# Editing an antibody Fv against a putative decoration protein

The surface that this antibody Fv covered on its target, a putative decoration protein, consisted mostly of loops, with smaller contributions from strands and a helical stretch. It was rich in small residues such as serine, alanine and proline, interspersed with a few acidic and larger nonpolar side chains.

Target sequence: MAITEVFTHKQPLGNSDPAHTAYGPGELTASTPAMTPLMLDATSGKLTVWDGAHAGAATGILAVTADQNSAELAFYKSGSFRIEDVLWPSAVTDENIKRNAFAGTAISIV

Starting Fv: VH: EVTLKESGPALVKPTQTLTLTCTFSGFSLTKVSDEVGWIRQPPGKALEWLANIYGNDNKIYNPSLKNRLTISKDTSKNQVVLTMTNMDPVDTATYYCARVELYGFAVWGQGTMVTVSS VL: DIQMTQSPSSLSASVGDRVTITCLASEDIHLRLAWYQQKPGKAPKLLIYAANVLQSGVPSRFSGSGSGTDYTLTISSLQPEDFATYYCQQDRKFPWTFGGGTKVEIK

Predicted structure:
């Protein structure tokens, strides 16, 4: 019998734009909490934690806490998320960088 | 393996300037996401955050001490340097450097005790 | 500045007890909370970050919970090696601030 994994989706949104979950290969280096911004590593093409260095480089938001043993990550590829609910890297203090982190994606920071 | 070690004087006289060096290995402190902080702990008291430095050379200081603190790095030597001016006996503490990983001070140095007395 | 209030300031407990330590922030910190363990003469050790994520190598008897301003560290079955002082810390806003600590003594 196949084991069905249950993903818990929090409702972080205050509007009608529903979040959509996708799955993709990951290369996390540590236990990473849900709501962490993700980016694609330029060399491997796998999902990793957004480094905060490039506005507009974030591609998704981790949907389920995962770690370095997680070959596949569940992440939000769309939806409206409150700026205070996202676990931004500590180096990112500029609100404009946060608000534009996902520019060009179907994710909105509100 | 990430490691950090603090070095500097064990004894400083009031009004003197303290200079502490954090020598690290296992990372280069060159990326925005690389982050090292300094924390102190007076004997028998709670921890107090002092300053952070980032791989892009951004710096954030505790505002209660901002006019007394300077943090810098030398990536060619794998070092972070903290300077604190006008030392006072109340600044007697163990001083730690630590690497921030993601959302916490994940790797700490052993600490160096600095006593400020006449 | 965000003030972090820990309670109790100290406690005594027996091996096998469930121990609960609380940390109250003066404003909503949105899960930006870490817990540290410090044994006498040693540097602090990170136990939990982001309120509820266990650091690698930390025993599963430790867990974190809470939201908003109220956070809890739980030791489900206290062991002799858990005798230490525990600190919470918020990383929501600079300056980063620590709680006053909770000393756990084994009876």
């Amino acid at each position: 019998m196949a084991i069905t994994e249950v993903f818990t989706h929090k409702q972080p949104l205050g509007n009608s734009d529903p979040a959509h979950t996708a799955y993709g290969p990951g290369e996390l280096t540590a236990s990473t909490p849900a709501m962490t911004p993700l980016m694609l590593d330029a060399t491997s093409g796998k999902l990793t934690v957004w480094d905060g260095a490039h506005a507009g480089a974030a591609t998704g938001i981790l949907a389920v806490t995962a770690d370095q043993n997680s070959a596949e990550l569940a992440f939000y590829k769309s939806g409206s998320f409150r700026i205070e609910d996202v676990l931004w890297p500590s180096a990112v203090t500029d609100e404009n960088i946060k608000r534009n982190a996902f520019a060009g994606t179907a994710i909105s920071i509100v | 393996e990430v490691t950090l070690k603090e070095s500097g004087p064990a004894l400083v006289k009031p009004t003197q300037t303290l200079t502490l060096t954090c020598t690290f290995s296992g990372f280069s402190l060159t990326k925005v996401s690389d982050e090292v902080g300094w924390i102190r702990q007076p004997p028998g008291k709670a921890l107090e955050w002092l300053a952070n430095i980032y791989g892009n050379d951004n710096k954030i200081y505790n505002p209660s001490l901002k006019n007394r603190l300077t943090i810098s790095k030398d990536t060619s030597k794998n070092q972070v340097v903290l300077t604190m001016t006008n030392m006072d006996p109340v600044d007697t503490a163990t001083y730690y450097c630590a690497r921030v990983e993601l959302y916490g001070f994940a790797v700490w140095g052993q600490g160096t005790m600095v006593t400020v007395s006449s | 500045d965000i003030q972090m209030t820990q309670s109790p300031s100290s406690l005594s407990a027996s091996v096998g007890d469930r121990v609960t330590i609380t940390c109250l922030a003066s404003e909503d910190i949105h899960l930006r909370l870490a817990w540290y363990q410090q044994k006498p003469g040693k540097a602090p050790k990170l136990l939990i970050y982001a309120a509820n994520v266990l650091q690698s190598g930390v025993p599963s008897r430790f867990s974190g919970s809470g939201s908003g301003t109220d956070y809890t560290l739980t030791i489900s079955s206290l062991q002799p090696e858990d005798f230490a002082t525990y600190y919470c810390q918020q990383d929501r806003k600079f300056p980063w601030t620590f709680g006053g600590g909770t000393k756990v003594e084994i009876k």

All structures and outcomes described here were computed predictions, and none was tested by experiment. Residues are numbered sequentially along each chain, not by an antibody scheme. Each step edited the working design, meaning the best design up to that point, and was judged against it.

## Step 1: heavy-chain Val32Thr/Tyr54His

Heavy-chain Val32Thr/Tyr54His probably made no difference to predicted binding, and the working design stayed as it was. In CDR-H1, threonine lay against target Ala53 just as valine had. In CDR-H2, histidine took over the tyrosine's contact with target Ala91. Each edit kept a general shape, branched or ringed, although a paired test could have hidden opposing effects.

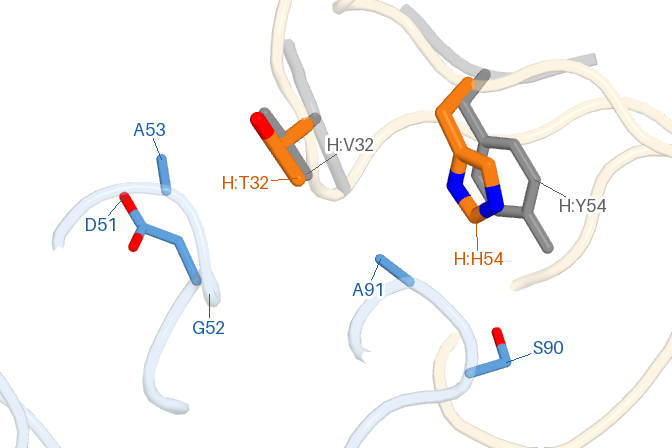
Heavy-chain Val32Thr/Tyr54His near target Ala53 and Ala91, with old side chains in gray, new ones in orange and target residues in blue. Dashes in these pictures mark polar contacts in a single prediction; the discussion ignores those that don't recur across predictions.

## Step 2: light-chain Tyr49Asn

The computed effect of light-chain Tyr49Asn on binding was a reduction, so the edit was dropped. This framework tyrosine had formed a hydrogen bond with the backbone of target Ser31. Asparagine can form such bonds too, but it is much shorter and may have been unable to reach. Its position could not be modelled reliably.

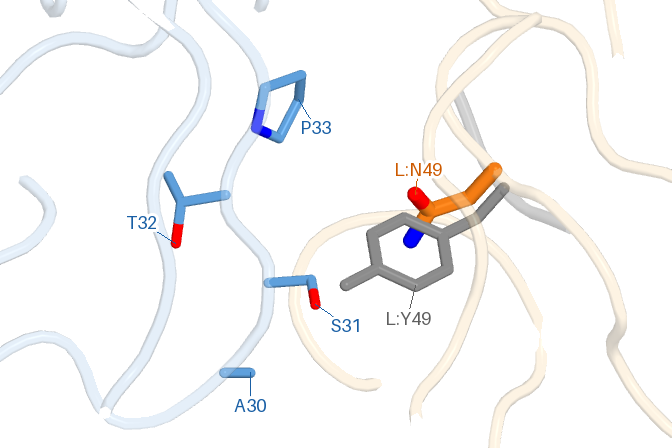
Light-chain Tyr49Asn beside target Ser31, Thr32 and Pro33.

## Step 3: heavy-chain Leu102His

The next edit was heavy-chain Leu102His. The predicted outcome for binding was a steep decline, and leucine was retained. From CDR-H3, it had rested against target Val49, a pairing of nonpolar side chains. The histidine variant gave no trustworthy arrangement, but a flat, polar ring plausibly suited that spot poorly.

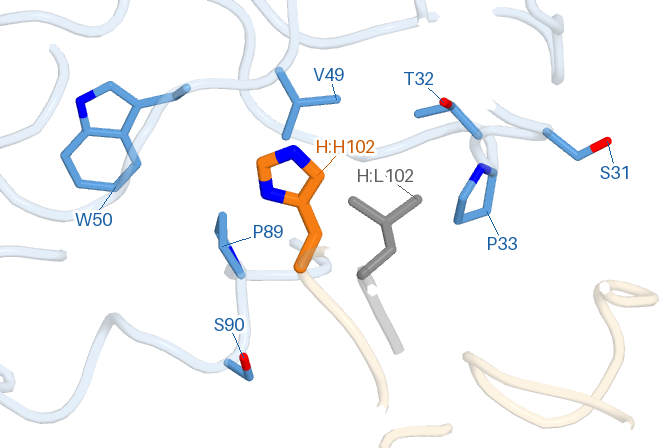
Heavy-chain Leu102His among target Pro33, Val49, Pro89 and Ser90.

## Step 4: light-chain Trp96Asn

With light-chain Trp96Asn, interaction with the target was predicted to be strongly disfavoured, and the edit was discarded. The CDR-L3 tryptophan had packed against target Ser90, whereas the placement of asparagine was uncertain. Removing the broad indole ring may have left a gap beside the serine or deprived neighbouring antibody loops of support.

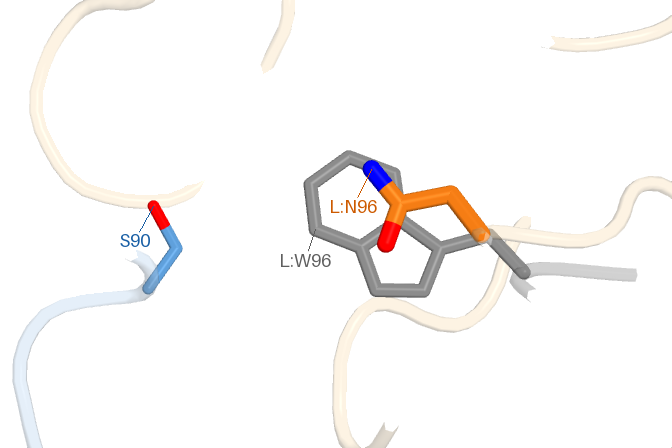
Light-chain Trp96Asn next to target Ser90.

## Step 5: light-chain His30Leu

For light-chain His30Leu, the modelled strength of binding shrank sharply, so histidine stayed. This CDR-L1 residue had leaned on target Glu84, and no dependable contacts could be assigned to leucine. A ring with a polar group is a reasonable neighbour for an acidic side chain, and leucine may have suffered from offering neither flatness nor polarity.

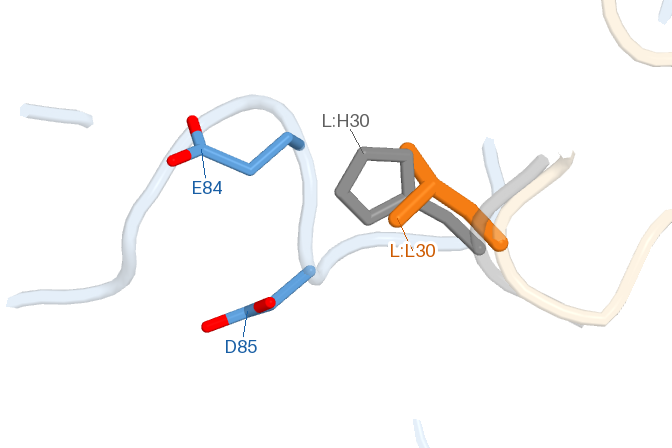
Light-chain His30Leu with target Glu84 and Asp85.

## Step 6: heavy-chain Ser33Tyr/Tyr103Ile

In the prediction, heavy-chain Ser33Tyr/Tyr103Ile seemed to bind far less strongly than the working design, and both edits were abandoned. The CDR-H1 serine had only grazed target Asp51. The CDR-H3 tyrosine had packed against target Pro33 and Leu87 while hydrogen bonding to Thr36 and the Leu87 backbone.

Neither replacement could be placed with confidence. Losing the well-connected aromatic residue was a likely cause, but crowding from the new tyrosine in CDR-H1 could also have contributed.

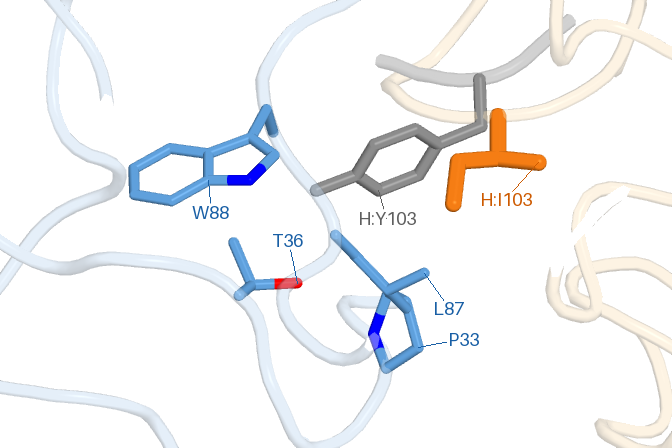
Heavy-chain Tyr103Ile with target Pro33, Thr36, Leu87 and Trp88.

## Step 7: heavy-chain Ser33Asn/light-chain Val53Leu

Heavy-chain Ser33Asn/light-chain Val53Leu probably improved binding, as modelled, and the pair entered the working design. Asparagine settled against target Asp51, which serine had scarcely reached. In CDR-L2, leucine kept valine's contacts with target Ser31 and Pro33 and added Thr32. Both longer side chains appeared to fill space at the interface, so neither could be given the credit alone.

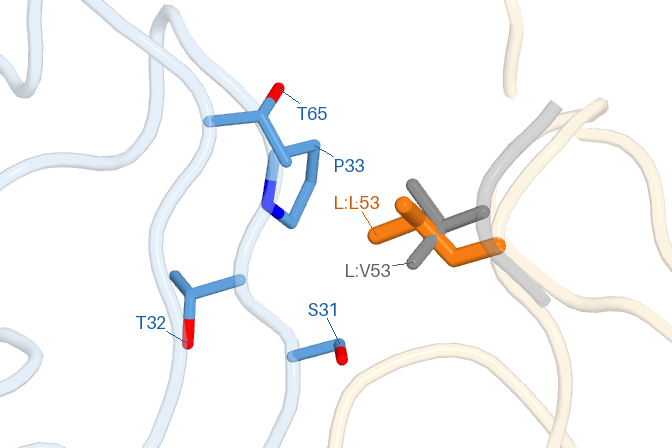
Light-chain Val53Leu with target Ser31, Thr32, Pro33 and Thr65.

## Step 8: heavy-chain Val32Thr

Judged against the working design, the predicted effect of heavy-chain Val32Thr on binding was an improvement, and it was carried forward. Both residues packed against target Ala53, so the contacts did not explain the gain. Threonine replaces a methyl group with a hydroxyl, which may have suited a partly exposed site. In step 1, the accompanying edit or the different background could have obscured its effect.

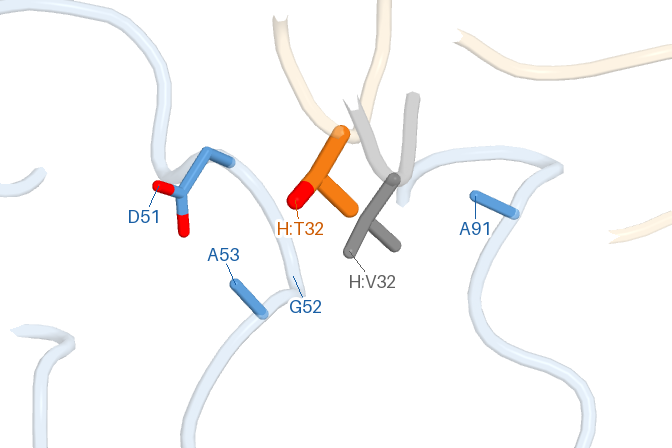
Heavy-chain Val32Thr beside target Asp51, Gly52 and Ala53.

## Step 9: heavy-chain Tyr54Phe

The binder then received heavy-chain Tyr54Phe. The computed outcome was better binding, and phenylalanine joined the working design. The ring lay against target Ser90 and Ala91 before and after the edit. The tyrosine hydroxyl therefore appeared dispensable, although these contacts did not reveal why its removal helped.

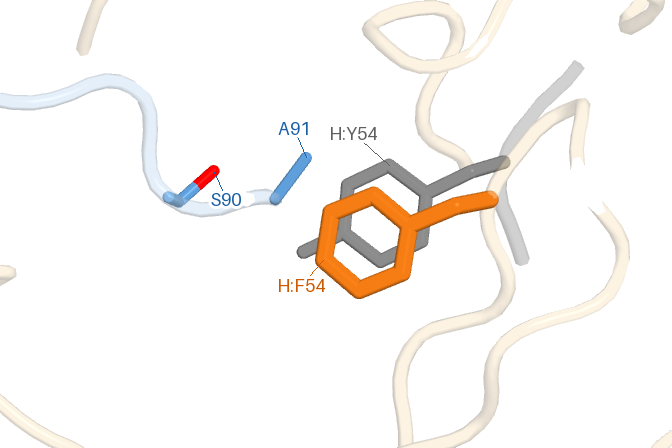
Heavy-chain Tyr54Phe with target Ser90 and Ala91.

## Step 10: heavy-chain Ile60Thr

Under heavy-chain Ile60Thr, interaction with the target was expected to be essentially unaffected, and the edit was not adopted. The CDR-H2 isoleucine had merely brushed target Thr93, and the smaller threonine made no consistent contact. A residue so peripheral presumably had little to lose.

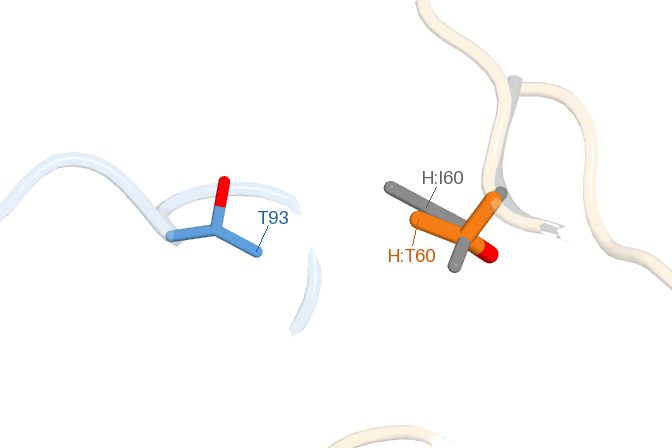
Heavy-chain Ile60Thr and target Thr93.

## Step 11: heavy-chain Tyr103Asp

For heavy-chain Tyr103Asp, predicted binding strength fell greatly, and tyrosine was kept. In the working design, it had rested on target Pro33 and hydrogen bonded to Thr36. Aspartate could not be positioned reliably. Short and charged, it was probably a poor substitute for a ring lying against proline. Unlike step 6, this step tied the loss to this position alone.

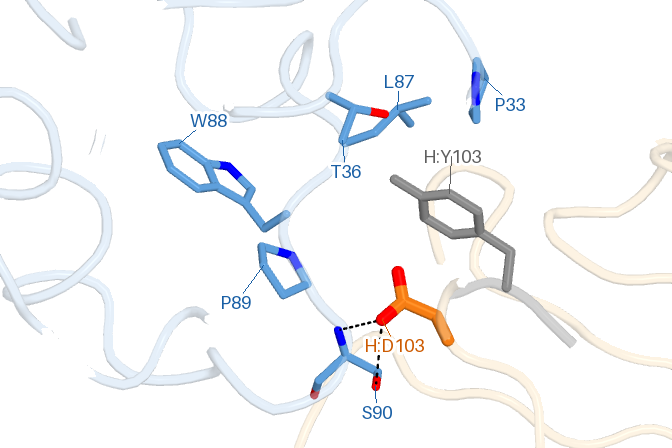
Heavy-chain Tyr103Asp among target Pro33, Thr36, Leu87 and Pro89.

## Step 12: light-chain Arg92Lys

The light-chain Arg92Lys variant seemed, by computation, to bind less strongly than the working design and was set aside. The CDR-L3 arginine had packed against target Glu84 and hydrogen bonded to its backbone, while lysine made only glancing contact. Since both carry a positive charge, arginine's longer reach and broad guanidinium group were the likelier assets.

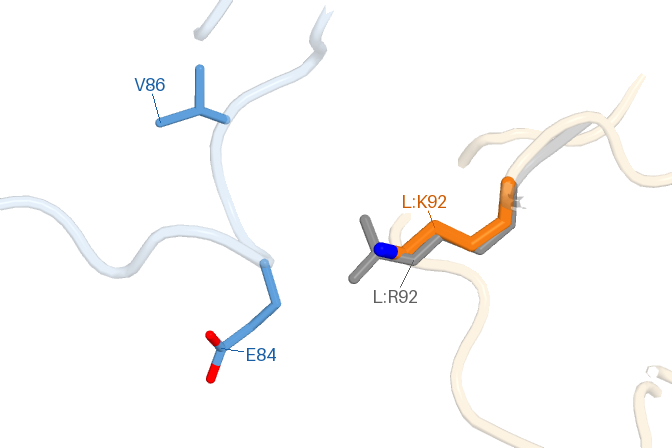
Light-chain Arg92Lys near target Glu84 and Val86.

## Step 13: light-chain Tyr49Trp

Light-chain Tyr49Trp was predicted to impair binding severely and was rejected. Tyrosine had both packed against target Ser31 and hydrogen bonded to its backbone, but the modelling left tryptophan's position unresolved. Its ring system is bulkier and holds its donor group elsewhere. Together with step 2, this suggested that the site depended on tyrosine's particular length and terminal hydroxyl.

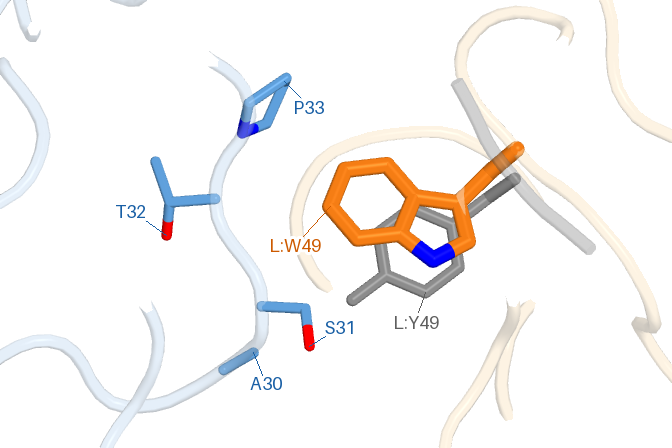
Light-chain Tyr49Trp beside target Ala30, Ser31, Thr32 and Pro33.

## Step 14: heavy-chain Phe54Gly/light-chain Leu53Val

The modelled effect of heavy-chain Phe54Gly/light-chain Leu53Val on binding was an improvement, and both edits passed into the working design. Locally, each gave something up. Glycine lost the ring's packing against target Ser90 and Ala91 and had no stable target contact. The restored valine kept target Ser31 and Pro33 but no longer reached Thr32 or Thr65.

Contacts also shifted elsewhere. Heavy-chain Asn33 gained hydrogen bonds to the backbone of target Trp50 and Asp51, along with packing against Pro89. Heavy-chain Glu35 lost its hydrogen bond to target Ser90, and light-chain His30 and Arg92 lost theirs to the target Glu84 backbone. The smaller side chains may have let the Fv settle differently, bringing CDR-H1 into closer engagement, but the roles of the two edits were not separated.

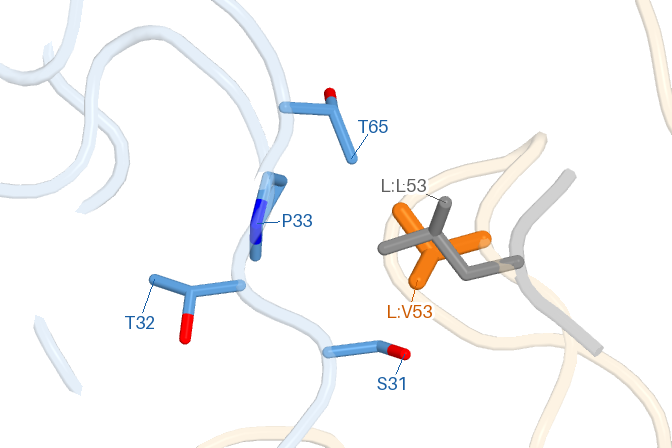
Light-chain Leu53Val with target Ser31, Thr32, Pro33 and Thr65.

## Step 15: heavy-chain Tyr103Phe/light-chain His30Tyr

This step introduced heavy-chain Tyr103Phe/light-chain His30Tyr. Predicted binding showed no real change, and the working design was left alone. Phenylalanine preserved the packing against target Pro33 and Leu87 but lost the hydrogen bonds to Thr36 and the Leu87 backbone. The new light-chain tyrosine lay against target Glu84, as histidine had.

Set beside steps 5, 6 and 11, this suggested that an aromatic ring mattered at both positions, although a gain from one edit might have offset a loss from the other.

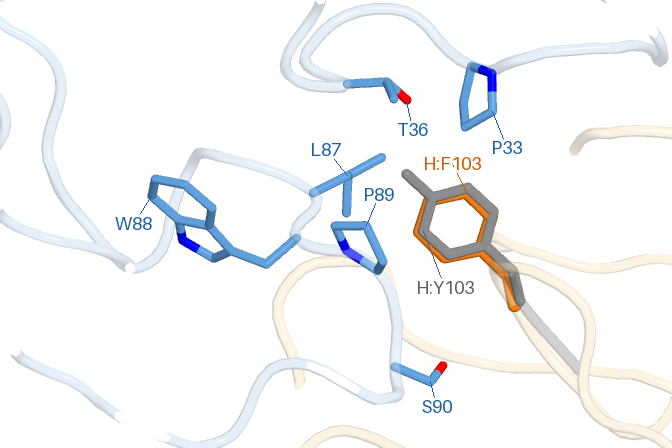
Heavy-chain Tyr103Phe among target Pro33, Thr36, Leu87 and Trp88.

## Step 16: heavy-chain Asn33Ser

With heavy-chain Asn33Ser, interaction with the target was computed to be heavily disfavoured, so asparagine remained. It had hydrogen bonded to the backbone of target Trp50 and Asp51 and packed against Pro89, whereas serine just skimmed Asp51. This reversal isolated the value of asparagine in the working design. Its amide, able to donate and accept hydrogen bonds, apparently reached backbone groups that serine could not.

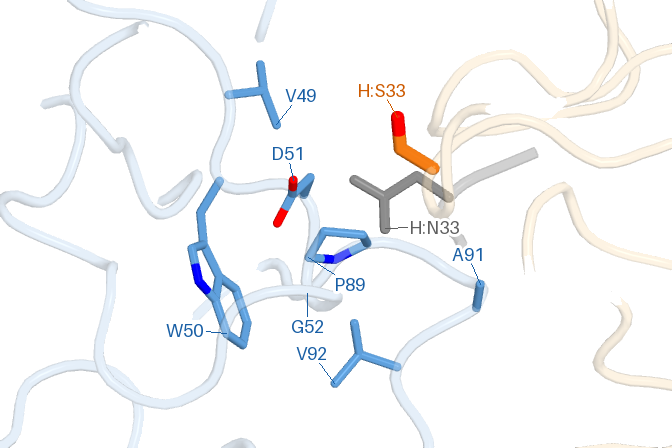
Heavy-chain Asn33Ser with target Trp50, Asp51 and Pro89.

## The resulting design

The best design overall was the one from step 14, which was predicted to bind far better than the starting Fv and had a confidently modelled interface. It carried heavy-chain Val32Thr/Ser33Asn/Tyr54Gly, with the light chain back at its original sequence.

Final Fv: VH: EVTLKESGPALVKPTQTLTLTCTFSGFSLTKTNDEVGWIRQPPGKALEWLANIGGNDNKIYNPSLKNRLTISKDTSKNQVVLTMTNMDPVDTATYYCARVELYGFAVWGQGTMVTVSS VL: DIQMTQSPSSLSASVGDRVTITCLASEDIHLRLAWYQQKPGKAPKLLIYAANVLQSGVPSRFSGSGSGTDYTLTISSLQPEDFATYYCQQDRKFPWTFGGGTKVEIK

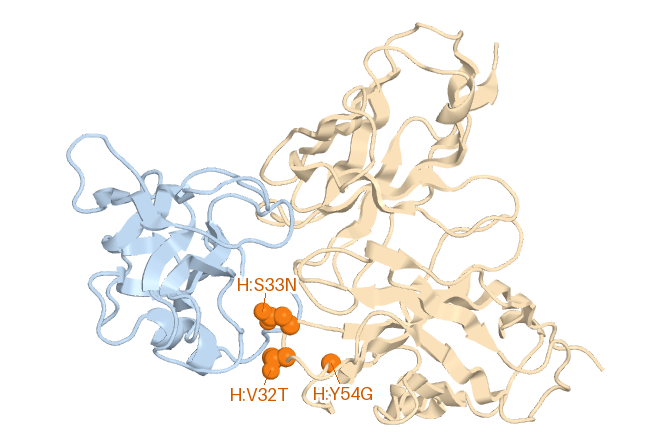
The whole final complex, with the target in pale blue, the binder in pale orange and side chains that differ from the start as orange spheres.

## What this target wants from a binder

In CDR-H3, the predictions favoured nonpolar and aromatic packing. Heavy-chain Leu102 lay against target Val49 and Pro89 while its backbone hydrogen bonded to Ser90. Heavy-chain Tyr103 covered target Pro33 and Leu87, and its ring appeared more important than its hydroxyl. On the light chain, the models preferred bulky Trp96 against target Ser90 and a polar ring at position 30 beside target Glu84.

They also favoured side chains with the reach to hydrogen bond to the target's backbone: heavy-chain Asn33 to target Trp50 and Asp51, and light-chain Tyr49 to target Ser31. Light-chain Arg32 did likewise with target Trp88, though it was never varied. Arginine was preferred to lysine at light-chain position 92, and threonine to valine at heavy-chain position 32. Heavy-chain positions 54 and 60 and light-chain position 53 were more permissive.

The edits to avoid, by these predictions, were those that stripped the rings from heavy-chain Tyr103 or light-chain His30, Tyr49 and Trp96, enlarged light-chain Tyr49, put a polar ring in place of heavy-chain Leu102, or shortened heavy-chain Asn33.